Sequence edits in a minibinder designed against a nucleotidase

The target was a nucleotidase, or possibly one domain of it. Its site was mostly helical, with exposed hydrophobic side chains lying among charged ones.

Target sequence: MNLYNPLKIALDIDDTILDFWKAYKEKFPNSVDPISVTKNVRKLRKDREFWEDLEVLERPNFEPHIYSTKRINSKQFTINCLRKHNLPIKPIYQMYYQHGNKADMIRGRCDVLVDDSLINVVKAINSGLPALIIDRPHNQTDEPLFRIYSLDIDEIIFAYKLELETLGWN

Starting binder, 77 residues: MSEILKEAMREIREHAKKLPPSDDKGHFKKANEIIKEMKEAGASEEEIEGFKDYVDKVHYEMNKKFLEQVRENGKNQ

Helix 3 of the binder ran from target R42 and K39, past P34 and I35, to a surface formed by I119, V122 and K123. Helix 2 lay near target Q98 to G100. All structures, and the effect of each edit, were computed rather than measured. Each trial was built on and compared with the best design so far, called the reference.

Trial 1. With F28L, N63H, F66L and R71K, the design was predicted to bind far worse and was dropped. In the reference, binder F28 had rested on target Q98 and H99, and binder F66 on target I119, V122, K123 and N126. Binder N63 and R71 had made polar links to target K123 and E143, respectively. The variant could not be placed reliably. Loss of aromatic surface may have mattered, but no edit could be blamed individually.

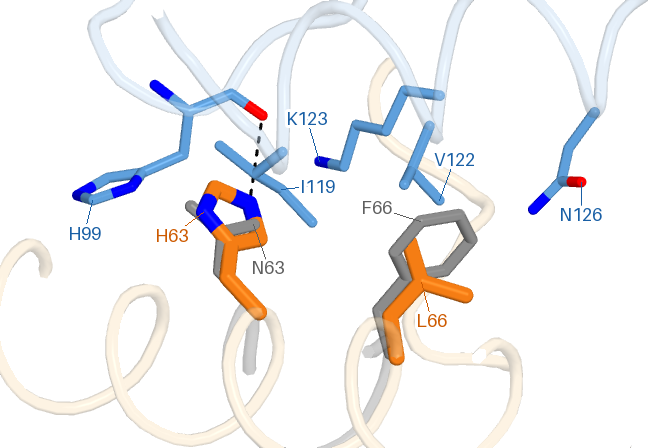
F66L and N63H near target I119, V122, K123 and N126, with old side chains in gray, new ones in orange and target residues in blue. The close-ups each come from a single predicted structure, whose polar contacts are dashed; the description keeps to bonds found in a majority of the models.

Trial 2. D24P, F28Y, E49K and R71E together came out far behind in the prediction and were not kept. Binder D24, E49 and R71 had formed salt bridges with target K123, R42 and E143, respectively. Proline removed the first charge and the other two were reversed. This probably spoiled the electrostatic match, although there was no dependable model of the complex to confirm it.

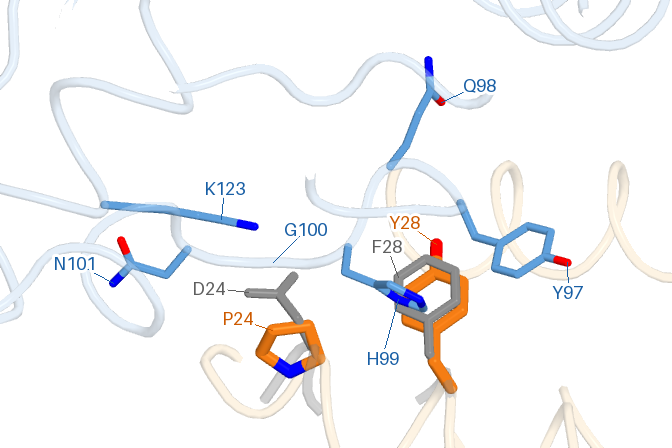
F28Y and D24P near target Y97, H99, G100 and K123, with the variant overlaid on the reference pose.

Trial 3. F28Y alone was predicted to bind worse, so phenylalanine stayed. The ring on helix 2 shifted from target Q98 and H99 to Y97 and Q98, and the distant binder R71 stopped packing against target E143. The added hydroxyl may have been hard to accommodate, nudging the binder out of position.

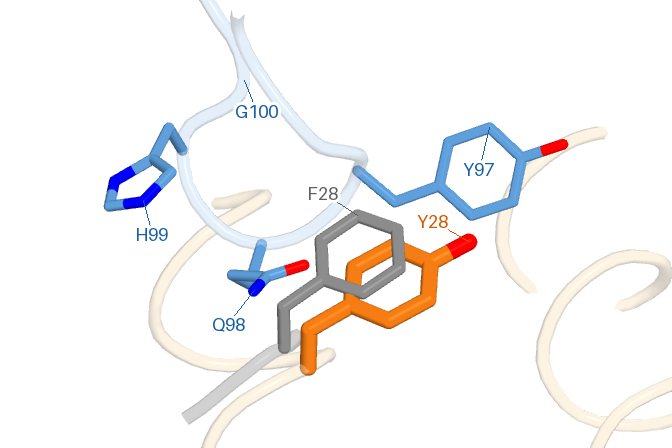
F28Y beside target Y97, Q98, H99 and G100.

Trial 4. D53N was predicted to destabilize the complex and was discarded. On helix 3, the asparagine still lay against target K39 but lost the aspartate's salt bridge to target R42. Binder K52 gained contact with that arginine, while binder R71 lost its packing against target E143. Since the two side chains were similar in size, the result pointed to a need for negative charge.

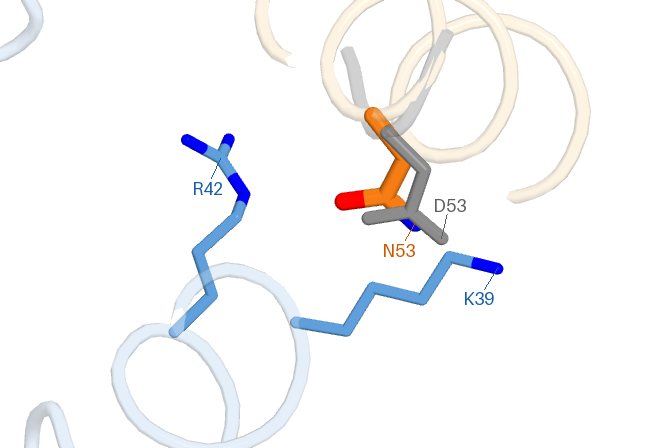
D53N beside target K39 and R42.

Trial 5. N63D was predicted to bind better, and this design became the reference. The helix 3 residue stayed against target I119, while its hydrogen bond to target K123 became a salt bridge. Binder K25 also reached target G100, and binder E49 paired with target R45. A carboxylate facing the lysine, added with little change in shape, was the likely source of the gain.

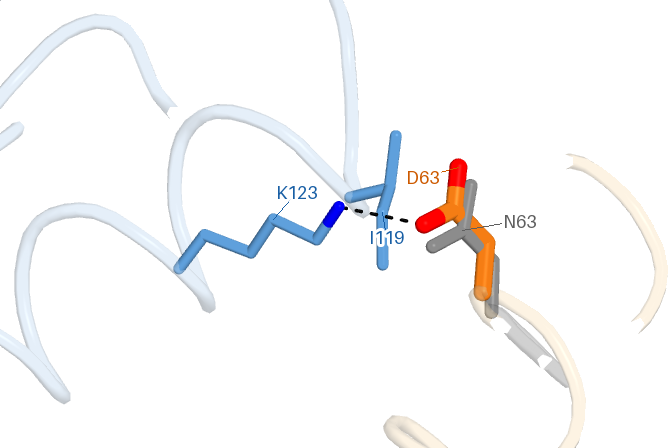
N63D beside target I119 and K123.

Trial 6. The H59Q variant was expected to be a weaker binder and was set aside. Histidine and glutamine alike only grazed target K123 from helix 3. Binder K25 lost its contact with target G100, but the contacts at the edited position did not explain the result.

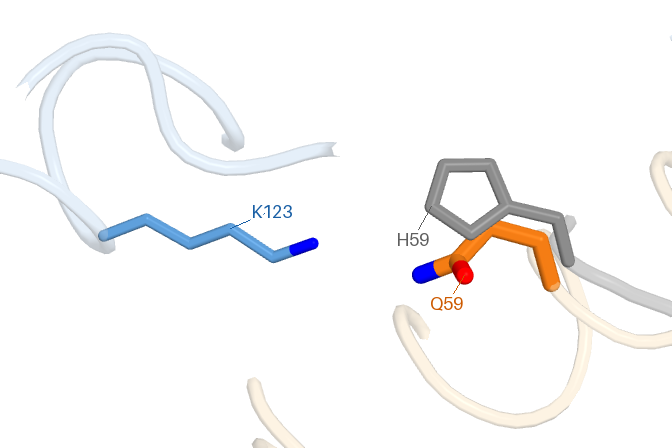
H59Q near target K123.

Trial 7. The combination of D24Y, F28E, K52D and D56F came out behind in the prediction, leaving the reference unchanged. Binder Y24 lay against target G100, N101 and K123, and binder F56 against target P34, I35, T38 and H99, but the former aspartates' salt bridges to target K123 and R42 were gone. Binder D52 gave up the lysine's packing and backbone hydrogen bond with target R42, while binder E28 stayed against target Y97. The new aromatic packing apparently did not make up for the losses, though the edits were not separated.

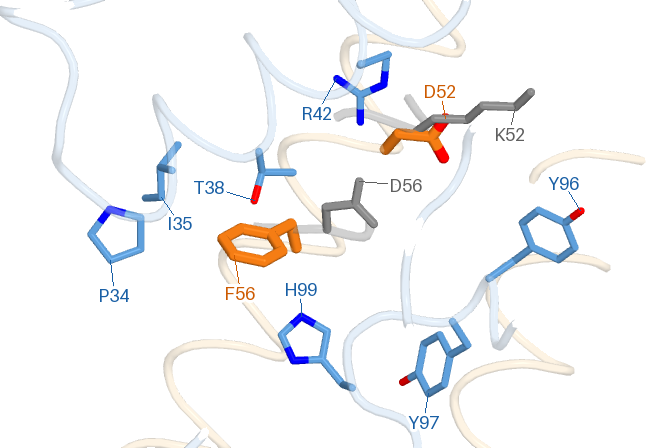
D56F and K52D among target P34, I35, T38, R42 and H99.

Trial 8. K25Q, D56V, D63W and F66V were predicted to destabilize the complex greatly, and none was retained. Binder D56 and D63 had paired with target R42 and K123, binder K25 had touched target G100 and D104, and binder F66 had covered the patch around target V122. The variant had no trustworthy placement. Removing the acids while shrinking a large hydrophobic side chain plausibly undermined much of helix 3 at once.

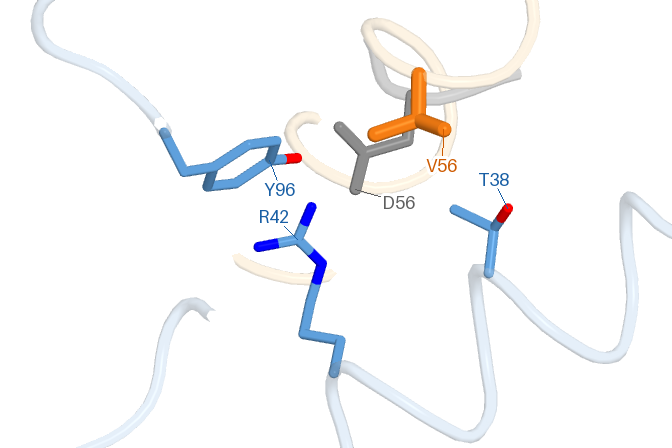
D56V near target T38, R42 and Y96, with the variant overlaid on the reference pose.

Trial 9. N76K left predicted binding about the same and was not adopted. In the binder's C-terminal loop, neither asparagine nor lysine made lasting contact with the target, which was consistent with the lack of effect.

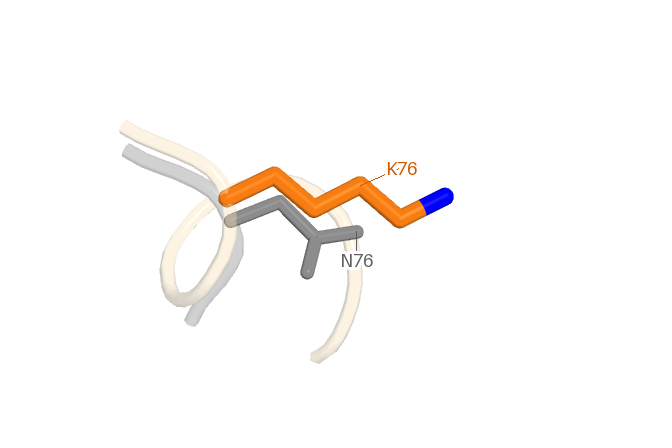
N76K, with no target residue close enough to be drawn.

Trial 10. P20A, S22D, H59Q and K75Y came out ahead in the prediction, and all four entered the reference. Binder K75 had made no stable contact, whereas the tyrosine lay against target V122, I125, N126 and P144 and hydrogen-bonded to the P144 backbone. Binder A20 remained off the interface, and binder D22 only brushed target N126. Binder Q59, F28 and D56 gained contact with target H99, and binder L67 with target L118. The tyrosine's extension of the interface was the most visible change, but this trial alone could not assign the credit.

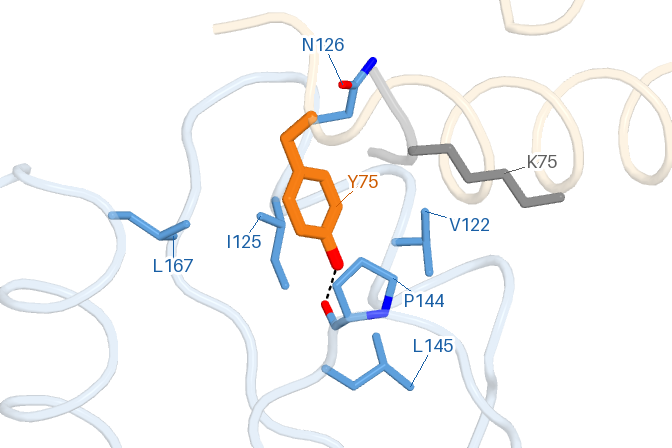
K75Y among target V122, I125, N126 and P144, with the old binder overlaid on the new pose.

Trial 11. A design carrying D53E, L67K, R71Y and Q77A was expected to be a far weaker binder and was dropped. Its position on the target was uncertain. Binder L67 had sat against target L118, I119 and V122, a nonpolar surface that would probably suit lysine poorly. R71Y removed the charge that paired with target E143, and D53E lengthened the acid facing target R42. Binder Q77 had scarcely reached target W169.

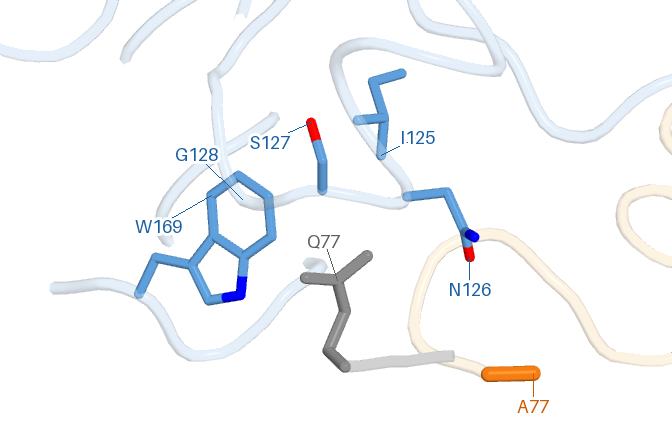
Q77A near target I125, N126 and W169, with the variant overlaid on the reference pose.

Trial 12. Y75L was predicted to bind worse, so tyrosine was retained. Leucine still touched target I125 and N126, but lost target V122 and P144 along with the backbone hydrogen bond. Packing of binder D56 and Q59 against target H99, and of binder R71 against target E143, also lapsed, although binder K52 reached target Y97. Hydrophobicity alone seemed insufficient without the ring's reach or its hydroxyl.

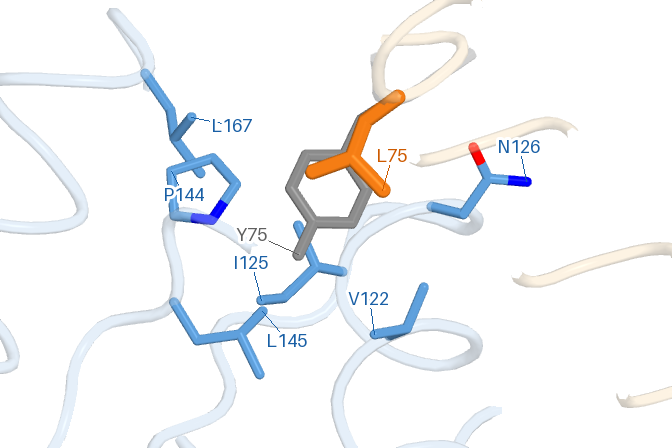
Y75L among target V122, I125, N126 and P144.

Trial 13. F28Y, D63G, R71E and Q77K were predicted to bind far worse and were discarded. Glycine removed the salt bridge to target K123 and most of the contact with target I119, and may also have loosened helix 3. Binder E71 placed a negative charge next to target E143, turning an attraction into a likely repulsion. Binder Y28 kept target H99 but lost Y97, and binder K77 had no persistent partner. How the penalty was shared remained unresolved.

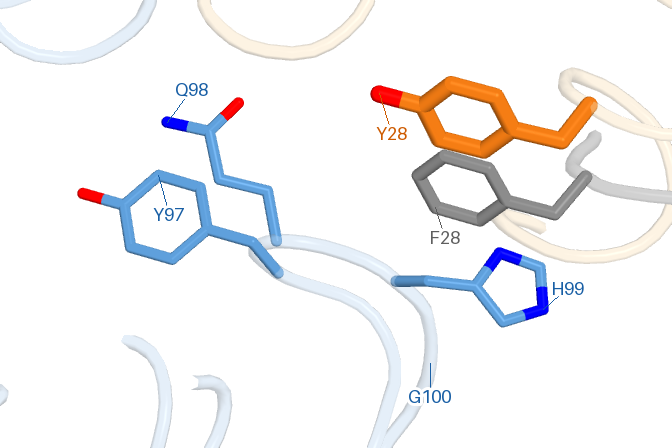
F28Y near target Y97, Q98, H99 and G100.

Trial 14. The reversion Y75K was predicted to destabilize the complex, and the reference stood. Lysine kept none of the tyrosine's contacts. Binder N76 also lost a backbone hydrogen bond with target N126, and binder D56 its contact with target H99. Because the other edits of trial 10 remained, this isolated a predicted benefit of the tyrosine, probably from anchoring the C-terminal loop.

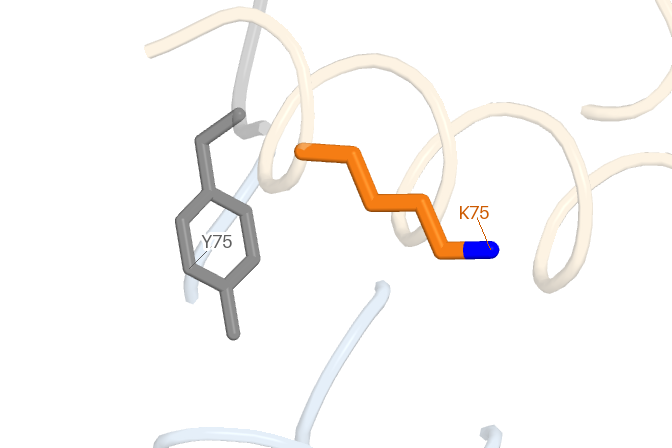
Y75K, with the old binder overlaid on the new pose and no target residue close enough to be drawn.

Trial 15. E11R, Y60M, E68Q and N76K were together predicted to stabilize the complex and were adopted. On helix 3, methionine covered target P34 and I35 as tyrosine had. Binder K76 kept the asparagine's packing and backbone hydrogen bond with target N126, and binder positions 11 and 68 stayed off the interface. Binder F28 and D56 lost contact with target H99. A flexible methionine may have fitted its nonpolar patch better, or the shift in overall charge may have helped, but the contacts did not explain the gain.

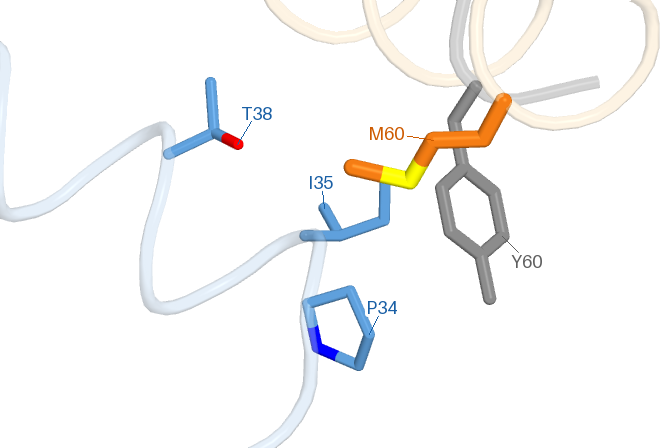
Y60M beside target P34, I35 and T38.

The design from trial 15 was the best overall and was predicted to bind far better than the start, with a confidently modelled interface. It carried E11R, P20A, S22D, H59Q, Y60M, N63D, E68Q, K75Y and N76K.

Final binder sequence: MSEILKEAMRRIREHAKKLAPDDDKGHFKKANEIIKEMKEAGASEEEIEGFKDYVDKVQMEMDKKFLQQVRENGYKQ

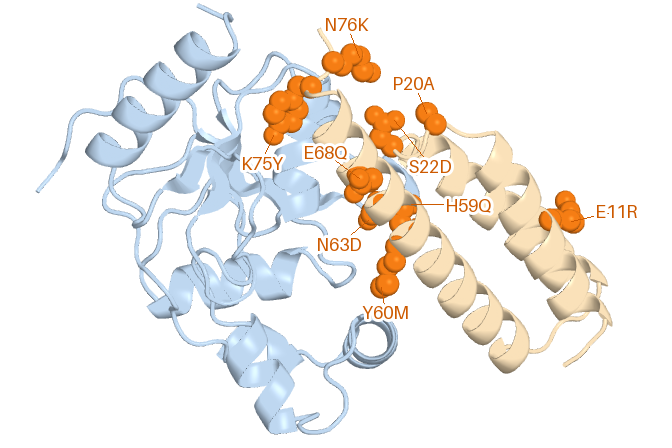
The final complex, with the target in pale blue, the binder in pale orange and side chains that differ from the start as orange spheres.

The predictions favored a binder that matched the target's charges. Binder E49, D53 and D56 surrounded target R42, binder D24 and D63 paired with target K123, and binder R71 met target E143. Single edits favored aspartate over asparagine at both 53 and 63, while support for the other charges came from contacts and combined edits.

They also favored nonpolar side chains on the target's hydrophobic patches: binder M60 on target P34 and I35, and binder F66, L67 and V70 around target I119 and V122. At binder position 28, phenylalanine was preferred to tyrosine. At binder position 75, tyrosine was preferred to leucine or lysine and extended the interface to target I125. The changes to avoid were neutralizing or reversing the paired charges, trading the acids for bulky rings, shrinking binder F66 and placing a charge at binder L67, although most of these were tested only alongside other edits.